Student: The target is an adenosylmethionine decarboxylase from Mesorhizobium: MDARVTDQPQAVQAQPFAPGLHLLVDFWECRGLRDAEGIERTLREAAAACGATVLGVILHNFGEGAGITGVALLAESHISIHTWPETGYAALDLFMCGRCDPRGALPVLEAWFSPGRTRITEHRRG

The starting binder is an antibody Fv, numbered sequentially along each chain: VH: QVQLVESGAEVKKPGSSVKVSCKASGGEFDLRKISWVRQAPGRGLEWMGRFDLYYGTANYAQNFPGRVTITADKSTSTVYMELRSLTSDDTAVYYCARLPHSLNSHVWGQGTMVTVSS VL: AIRMTQSPSTLSASVGDRVTITCRASQTIGSFLAWYQQKPGKAPKLLIYDADFLQSGVPSRFSGSGSGTEFTLTISSLQPDDFATYYCQQDGPPSPFTFGQGTRLEIK

In silico complex, binder last:
């Protein structure tokens, strides 16, 4: 599916438990990719911007010069991240159940990472 | 490499409005985080606000209460800044710039002189 | 809004001198601090980003340091091309992205 085109397949299966919307987010030319504390704060703020409840955040720092991987566990599902400071790239996925719209997190994430280019692919789950 | 090209100089009377354009060209057209910054003659740089083309949202500095509107036209890769209710204190060079900058990339327009006089 | 205060406002120096300009933020901005050089009639030119990273194409005699609320720009051996006005700027969240008032570096 092309991220710039809304997903129109009629779902073969109509129905909707409507468990949620899943975003795959690619950020290129980023800043802030090594700062675990800043990333944790940003993930918490991003979740709050969607009305989501953070249950916990686990980040692993791979060491000096290397990236960060981790997840914010939400009552409404999750936000995950992996960064590659050596190339300026961050990959995130945001999955939130139907009462939250994960697109609300995007301005918060963009404010911290300041990407030069972004690609977002939306996937309806269920 | 992306270039930002601004519209030409303007002379305005107090009480009127000015709308300055900022067109991106010469590269990939990611205009995210285009900010407007002004500089009065002999004075420092003053951030006015920005418009994020991807999200369609704008943020404004508090010292321009209700007087600034920033908009964009994706089809022409152009961002606009309109300043209303001009006074002589608004005489300045107006820059567009990608701020905050992205990694290894920054760009400023050449500046647009706006003179407000009676 | 976070206030950015530069010192000194004006600095006189000779070619070859080491000069230091400081910038203080009213609240912590981590390392989200940029330094710009501006010459009359021209747009500002980025010198340093993220407090201490040198922008591509900027001479190595320029360096930055600091974090939190206190930052410095240093020119290790002043050259004729360096006489200009210098600005610091908060270059990261939250908005507004404010500038210091500027430091004019003059030939002595």
């Amino acid at each position: 599916m092309d991220a710039r085109v809304t997903d129109q397949p009629q779902a073969v299966q109509a129905q909707p438990f409507a468990p949620g919307l899943h975003l795959l987010v690619d950020f290129w030319e980023c800043r802030g990719l090594r700062d675990a504390e800043g990333i944790e704060r940003t993930l918490r703020e991003a979740a709050a911007a969607c009305g989501a409840t953070v249950l916990g955040v686990i980040l692993h720092n791979f060491g000096e010069g290397a990236g960060i991987t981790g997840v914010a566990l939400l009552a409404e599902s999750h936000i995950s991240i992996h960064t590659w400071p050596e190339t300026g790239y961050a990959a995130l996925d945001l999955f939130m159940c139907g009462r939250c719209d994960p697109r609300g997190a995007l301005p918060v994430l963009e404010a911290w990472f300041s990407p030069g280019r972004t690609r977002i692919t939306e996937h309806r789950r269920g | 490499q992306v270039q930002l090209v601004e519209s030409g100089a303007e002379v305005k009377k107090p009480g009127s409005s000015v709308k300055v354009s900022c067109k991106a060209s010469g590269g990939e057209f990611d205009l995210r985080k285009i900010s407007w910054v002004r500089q009065a003659p002999g004075r420092g740089l003053e951030w006015m606000g920005r418009f994020d083309l991807y999200y369609g949202t704008a943020n404004y500095a508090q010292n321009f209460p209700g007087r600034v509107t920033i908009t964009a036209d994706k089809s022409t890769s152009t961002v606009y800044m309109e300043l209303r209710s001009l006074t002589s204190d608004d005489t300045a060079v107006y820059y567009c710039a990608r701020l905050p900058h992205s990694l290894n990339s920054h760009v400023w327009g050449q500046g647009t002189m706006v003179t407000v006089s009676s | 809004a976070i206030r950015m205060t530069q010192s000194p406002s004006t600095l006189s120096a000779s070619v070859g001198d080491r000069v230091t300009i400081t910038c203080r933020a009213s609240q912590t901005i981590g390392s989200f601090l940029a330094w710009y050089q501006q010459k009359p009639g021209k747009a500002p030119k980025l010198l340093i980003y993220d407090a201490d990273f040198l922008q591509s194409g900027v001479p190595s005699r320029f360096s930055g340091s600091g974090s939190g609320t206190e930052f410095t720009l240093t020119i290790s051996s002043l050259q004729p091309d360096d006489f200009a006005t210098y600005y610091c700027q908060q270059d990261g969240p939250p908005s507004p992205f404010t500038f210091g008032q500027g430091t004019r570096l003059e030939i002595k």

How does it sit?

Tutor: All structures and outcomes here are computed predictions, untested by experiment. Heavy Arg32 and Lys33 form salt bridges with the target's helical Glu110, and heavy Tyr55 rests on target Leu106 and Pro107. Heavy His101 and Leu103 meet the target loop carrying Glu29 and Arg31, while light Asp50 and Asp91 pair with that arginine. Each trial is compared with the parent, the best design so far.

Student: What does heavy D30Y+Y54V+Y55M do?

Tutor: Predicted binding is much weaker. No reliable pose emerges. Losing heavy Tyr55's ring against target Leu106 and Pro107 may matter, but the changes cannot be separated.

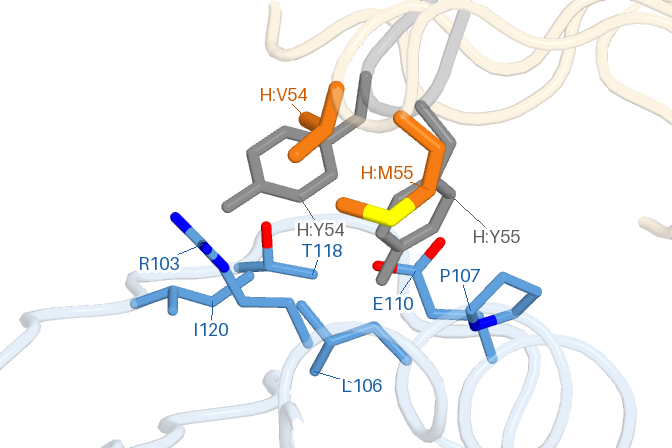
Heavy Y54V and Y55M near target Leu106, Pro107 and Ile120, with old side chains gray, new ones orange and target residues blue. In every panel, a dashed line is a polar contact in that particular model; the text goes by what most predictions agree on, which may be fewer bonds.

Student: And heavy D30N+Y55S+S102V?

Tutor: Again, far weaker predicted binding. The pose is uncertain. The same ring is gone, and branched valine replaces a CDR-H3 serine that grazes target Glu29 and Arg31; no single change can be blamed.

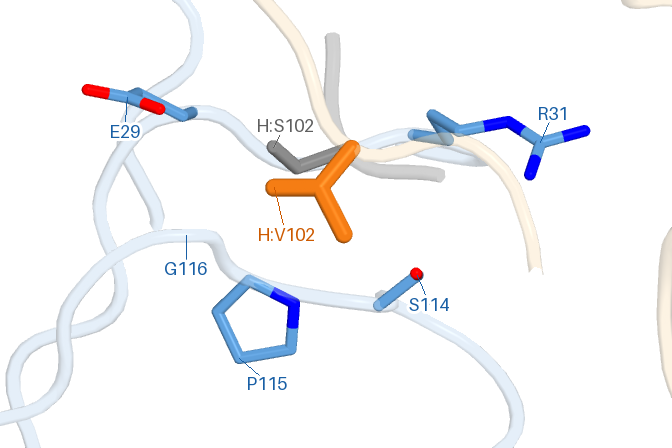
Heavy S102V laid onto the parent's pose, near target Glu29, Arg31 and Ser114.

Student: Heavy D30T+R32G with light D91S?

Tutor: Binding is predicted to be much weaker. There is no dependable pose. Removing heavy Arg32's salt bridge to target Glu110 and light Asp91's to target Arg31 could each contribute.

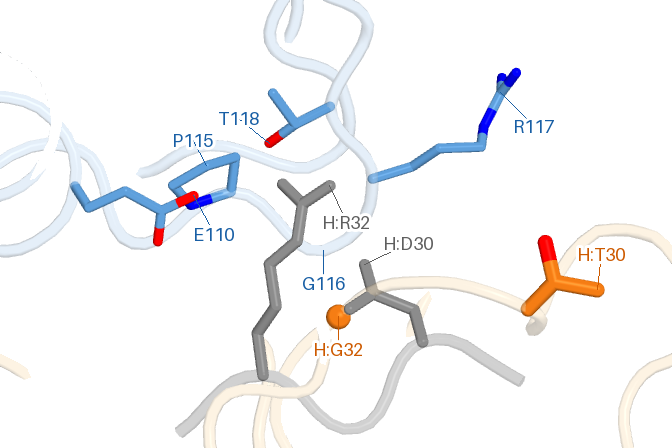
Heavy R32G and D30T near target Glu110, Gly116 and Thr118.

Student: What about heavy L103P alone?

Tutor: Predicted binding weakens. The leucine packs against target Glu29 and shares a backbone hydrogen bond with it. Proline lacks an amide hydrogen and restricts the loop, which might explain why no clear pose forms.

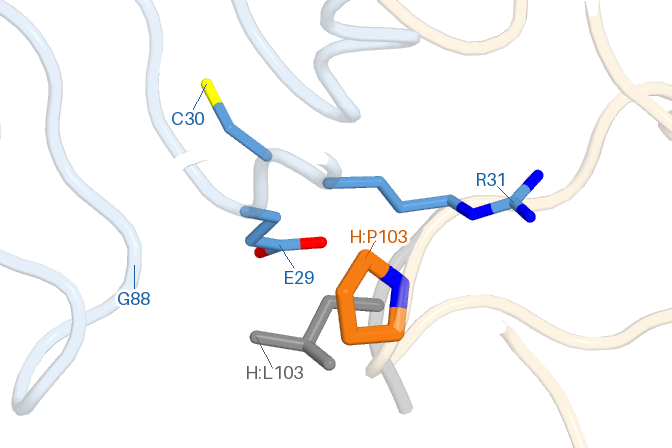
Heavy L103P near target Glu29, Cys30 and Arg31.

Student: Heavy H101D?

Tutor: Much weaker binding is predicted. The histidine lies against target Arg31, its backbone bonding to Arg31 and Ser114. Aspartate yields no trustworthy pose; perhaps a ring suits this spot better than a short acid close to target Glu29.

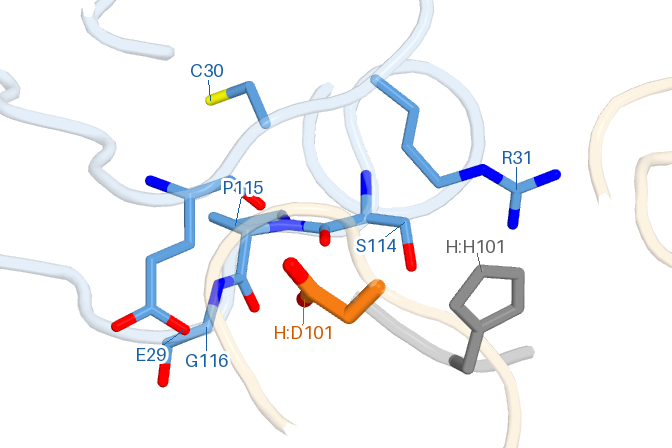
Heavy H101D laid onto the parent's pose, near target Glu29, Arg31 and Ser114.

Student: How does heavy Y55F fare?

Tutor: It gives weaker predicted binding. The CDR-H2 ring leaves target Leu106 and Pro107 and only brushes target Arg103 and Gly104, although heavy Asn104 gains packing on target Glu29. The hydroxyl may help position the ring.

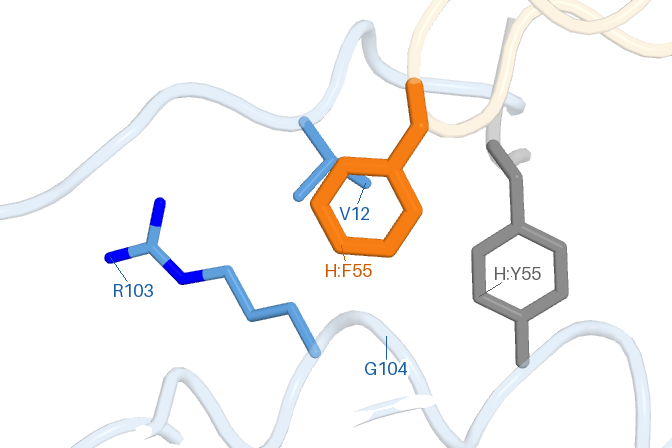
Heavy Y55F near target Arg103 and Gly104, with the parent laid onto the new pose.

Student: Next, heavy S102K?

Tutor: Predicted binding is far weaker. The serine lightly touches target Glu29, Arg31 and the stretch from Ser114 to Gly116. Lysine leaves the pose unresolved, possibly because it is too long for that space.

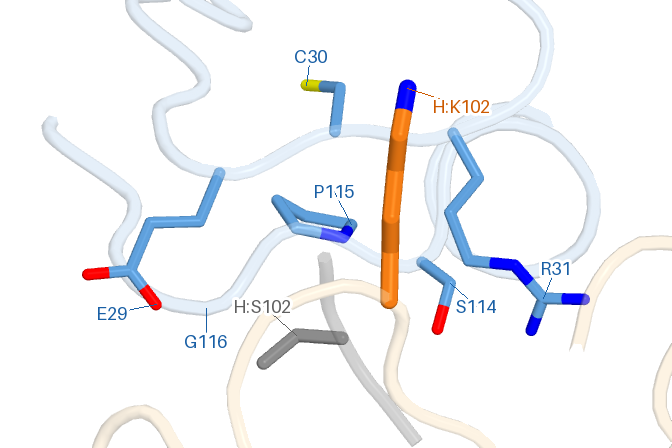
Heavy S102K laid onto the parent's pose, near target Glu29, Arg31 and Pro115.

Student: And heavy K33Y?

Tutor: Predicted binding is much stronger, and this becomes the parent. The lysine's salt bridge to target Glu110 goes, and tyrosine only skims target Pro115 and Gly116. But the pose shifts, bringing CDR-H1 against a target strand: heavy Phe29 makes a backbone hydrogen bond to Arg117, and heavy Asp30 pairs backbones with Thr118 and forms a salt bridge with Arg119. Some earlier bonds go, including heavy Leu103's to target Glu29. The gain probably comes from this reseating.

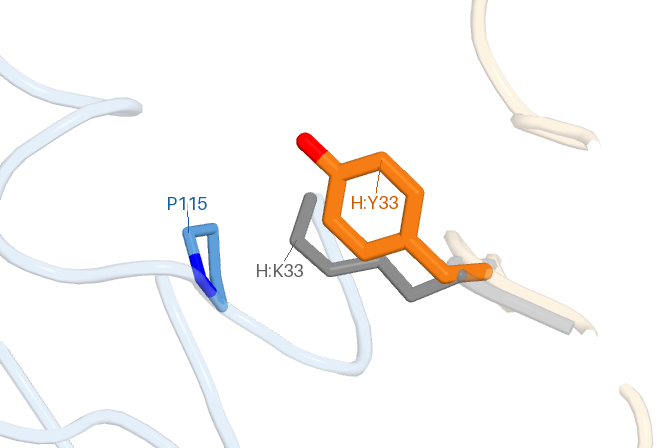
Heavy K33Y near target Pro115, with the previous parent laid onto the new pose.

Student: What does heavy S102N do there?

Tutor: It weakens predicted binding. Asparagine keeps the serine's packing on target Glu29 and adds hydrogen bonds to the backbone of Glu29 and Cys30, yet light Phe53 loses target Arg34. Every replacement tried here is larger than serine, so room may be limited.

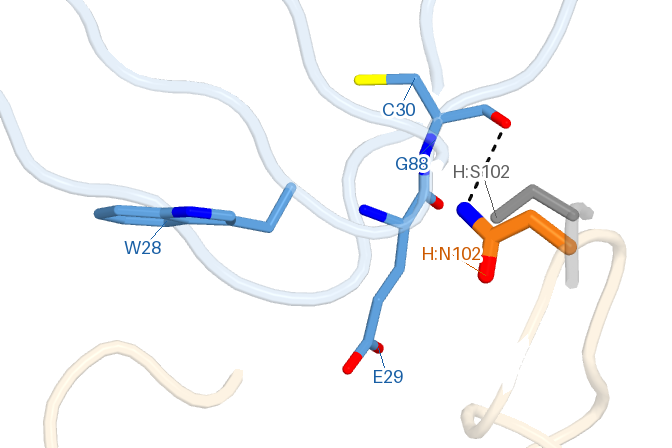
Heavy S102N near target Trp28, Glu29 and Cys30.

Student: Heavy R98Y?

Tutor: The prediction is much weaker binding. This CDR-H3 arginine forms a salt bridge with target Glu29, despite the like charge of target Arg117 nearby. Tyrosine hydrogen-bonds to Glu29 and keeps the bond to Gly116's backbone, but is uncharged. Heavy Phe29 and Arg32 also lose bonds to the target strand, so the charge pair may steady the wider interface.

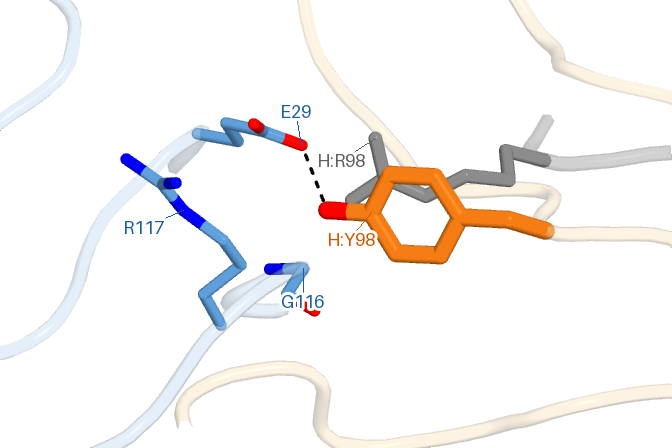
Heavy R98Y near target Glu29, Gly116 and Arg117.

Student: What about light F53Y?

Tutor: Predicted binding is about the same, so the parent stays. The CDR-L2 phenylalanine packs against target Arg34, whereas tyrosine just grazes it.

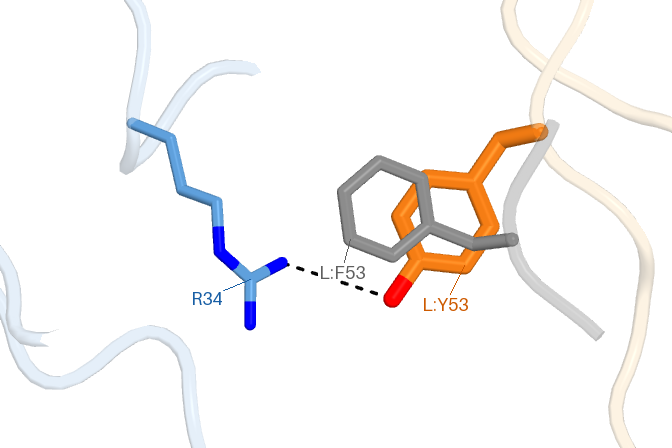
Light F53Y near target Arg34.

Student: And heavy D30G?

Tutor: Stronger binding is predicted, making this the parent. Glycine gives up the aspartate's packing and its salt bridge to target Arg119 but keeps the backbone bond to Thr118. Heavy Phe29 trades its bond to target Arg117 for packing on Trp28, and light Asp52 gains a salt bridge with target Arg34. Glycine's flexibility may let the loop settle better.

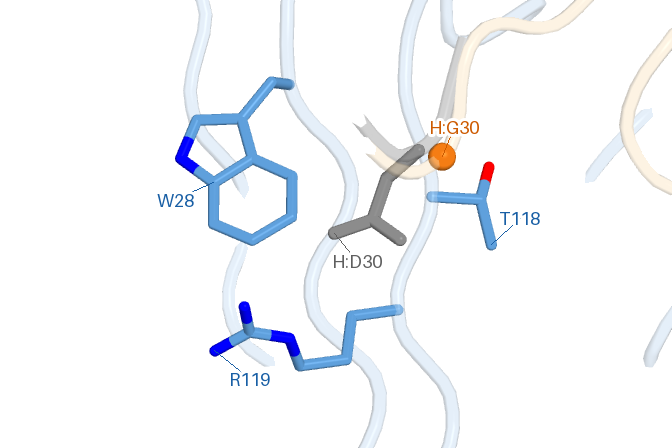
Heavy D30G near target Trp28, Thr118 and Arg119.

Student: How does light F53Y do on this parent?

Tutor: It leaves predicted binding essentially unchanged and is not kept. Both rings pack against target Arg34 here, so the hydroxyl seems to add little.

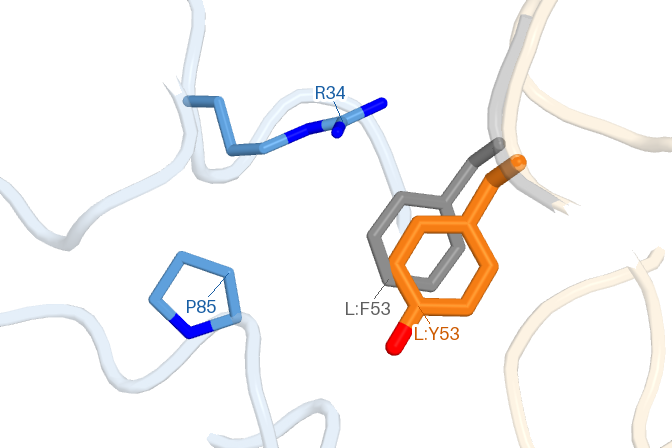
Light F53Y near target Arg34 and Pro85.

Student: Heavy P100A+H101Y with light P96S?

Tutor: Predicted binding is stronger, and all three carry forward. Heavy Pro100 rests on target Ser114, whereas alanine rests on Glu29. Heavy His101 offers a backbone bond to target Arg31; tyrosine hydrogen-bonds to Arg31 and lies across Glu29, Cys30 and Arg31. Heavy Ser102 loses its packing on Glu29, and light position 96 has no stable target contact either way. The broad ring plausibly helps, but no variant isolates it.

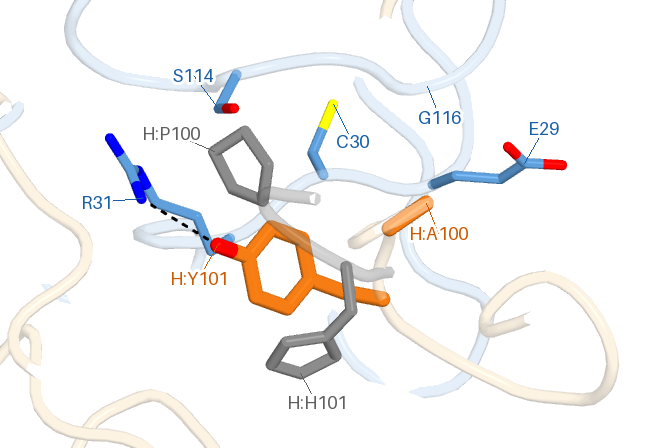
Heavy H101Y and P100A near target Glu29, Cys30, Arg31 and Ser114, with the previous parent laid onto the new pose.

Student: What happens with heavy F29P?

Tutor: Predicted binding hardly moves, and the parent stands. Packing on target Trp28 gives way to a faint touch on Arg117, while heavy Tyr101 gains a backbone bond with target Glu29, perhaps compensating.

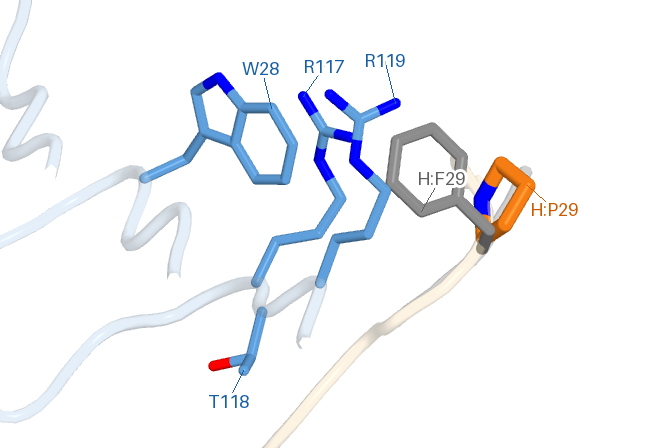
Heavy F29P near target Trp28, Arg117 and Thr118.

Student: And heavy S105D?

Tutor: Binding is predicted to be weaker. Both side chains pack against target Glu29, but aspartate puts like charges together. Heavy Tyr101 also loses its packing on Glu29 and its hydrogen bond to Arg31, possibly through that repulsion.

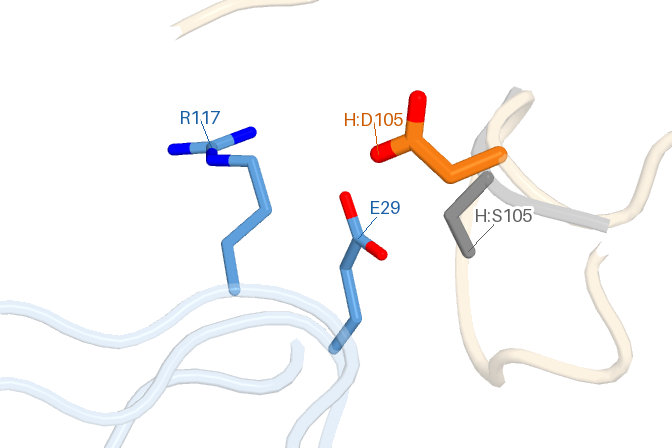
Heavy S105D near target Glu29 and Arg117.

Student: Which design is best overall?

Tutor: The one with heavy D30G+K33Y+P100A+H101Y and light P96S, whose modelled interface is confident and whose predicted binding is much stronger than the start's: VH: QVQLVESGAEVKKPGSSVKVSCKASGGEFGLRYISWVRQAPGRGLEWMGRFDLYYGTANYAQNFPGRVTITADKSTSTVYMELRSLTSDDTAVYYCARLAYSLNSHVWGQGTMVTVSS VL: AIRMTQSPSTLSASVGDRVTITCRASQTIGSFLAWYQQKPGKAPKLLIYDADFLQSGVPSRFSGSGSGTEFTLTISSLQPDDFATYYCQQDGPPSSFTFGQGTRLEIK

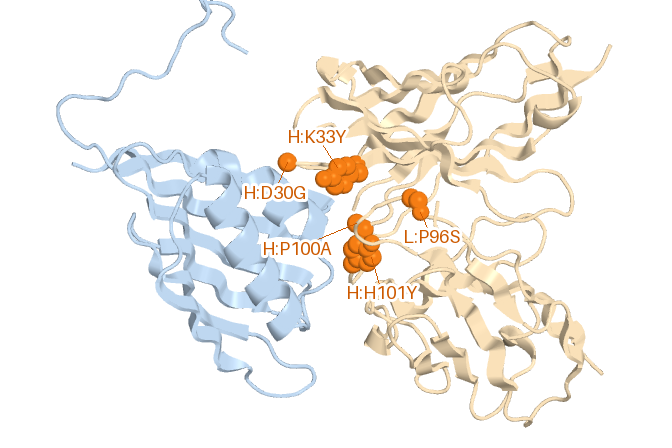
The final complex, with the target pale blue, the binder pale orange and side chains that differ from the start as orange spheres.

Student: So what does this target want from a binder?

Tutor: Around target Glu29, the predictions favor a positive charge at heavy 98 and small, neutral side chains at heavy 102 and 105. Heavy Tyr101 covers that loop, though its benefit is seen only in combination. Light Phe32, Tyr49 and Asp50 flank target Arg31, while light Asp52 and an aromatic ring at light 53 meet Arg34.

Along the target strand, they favor glycine at heavy 30, pairing backbones with Thr118, and tyrosine over lysine at heavy 33. Heavy Arg32 links that strand to target Glu110, which heavy Tyr55 also hydrogen-bonds.

They disfavor acids at heavy 101 or 105, bulk at heavy 102, losing heavy Arg98's charge and, in the starting pose, proline at heavy 103 or removing heavy Tyr55's hydroxyl.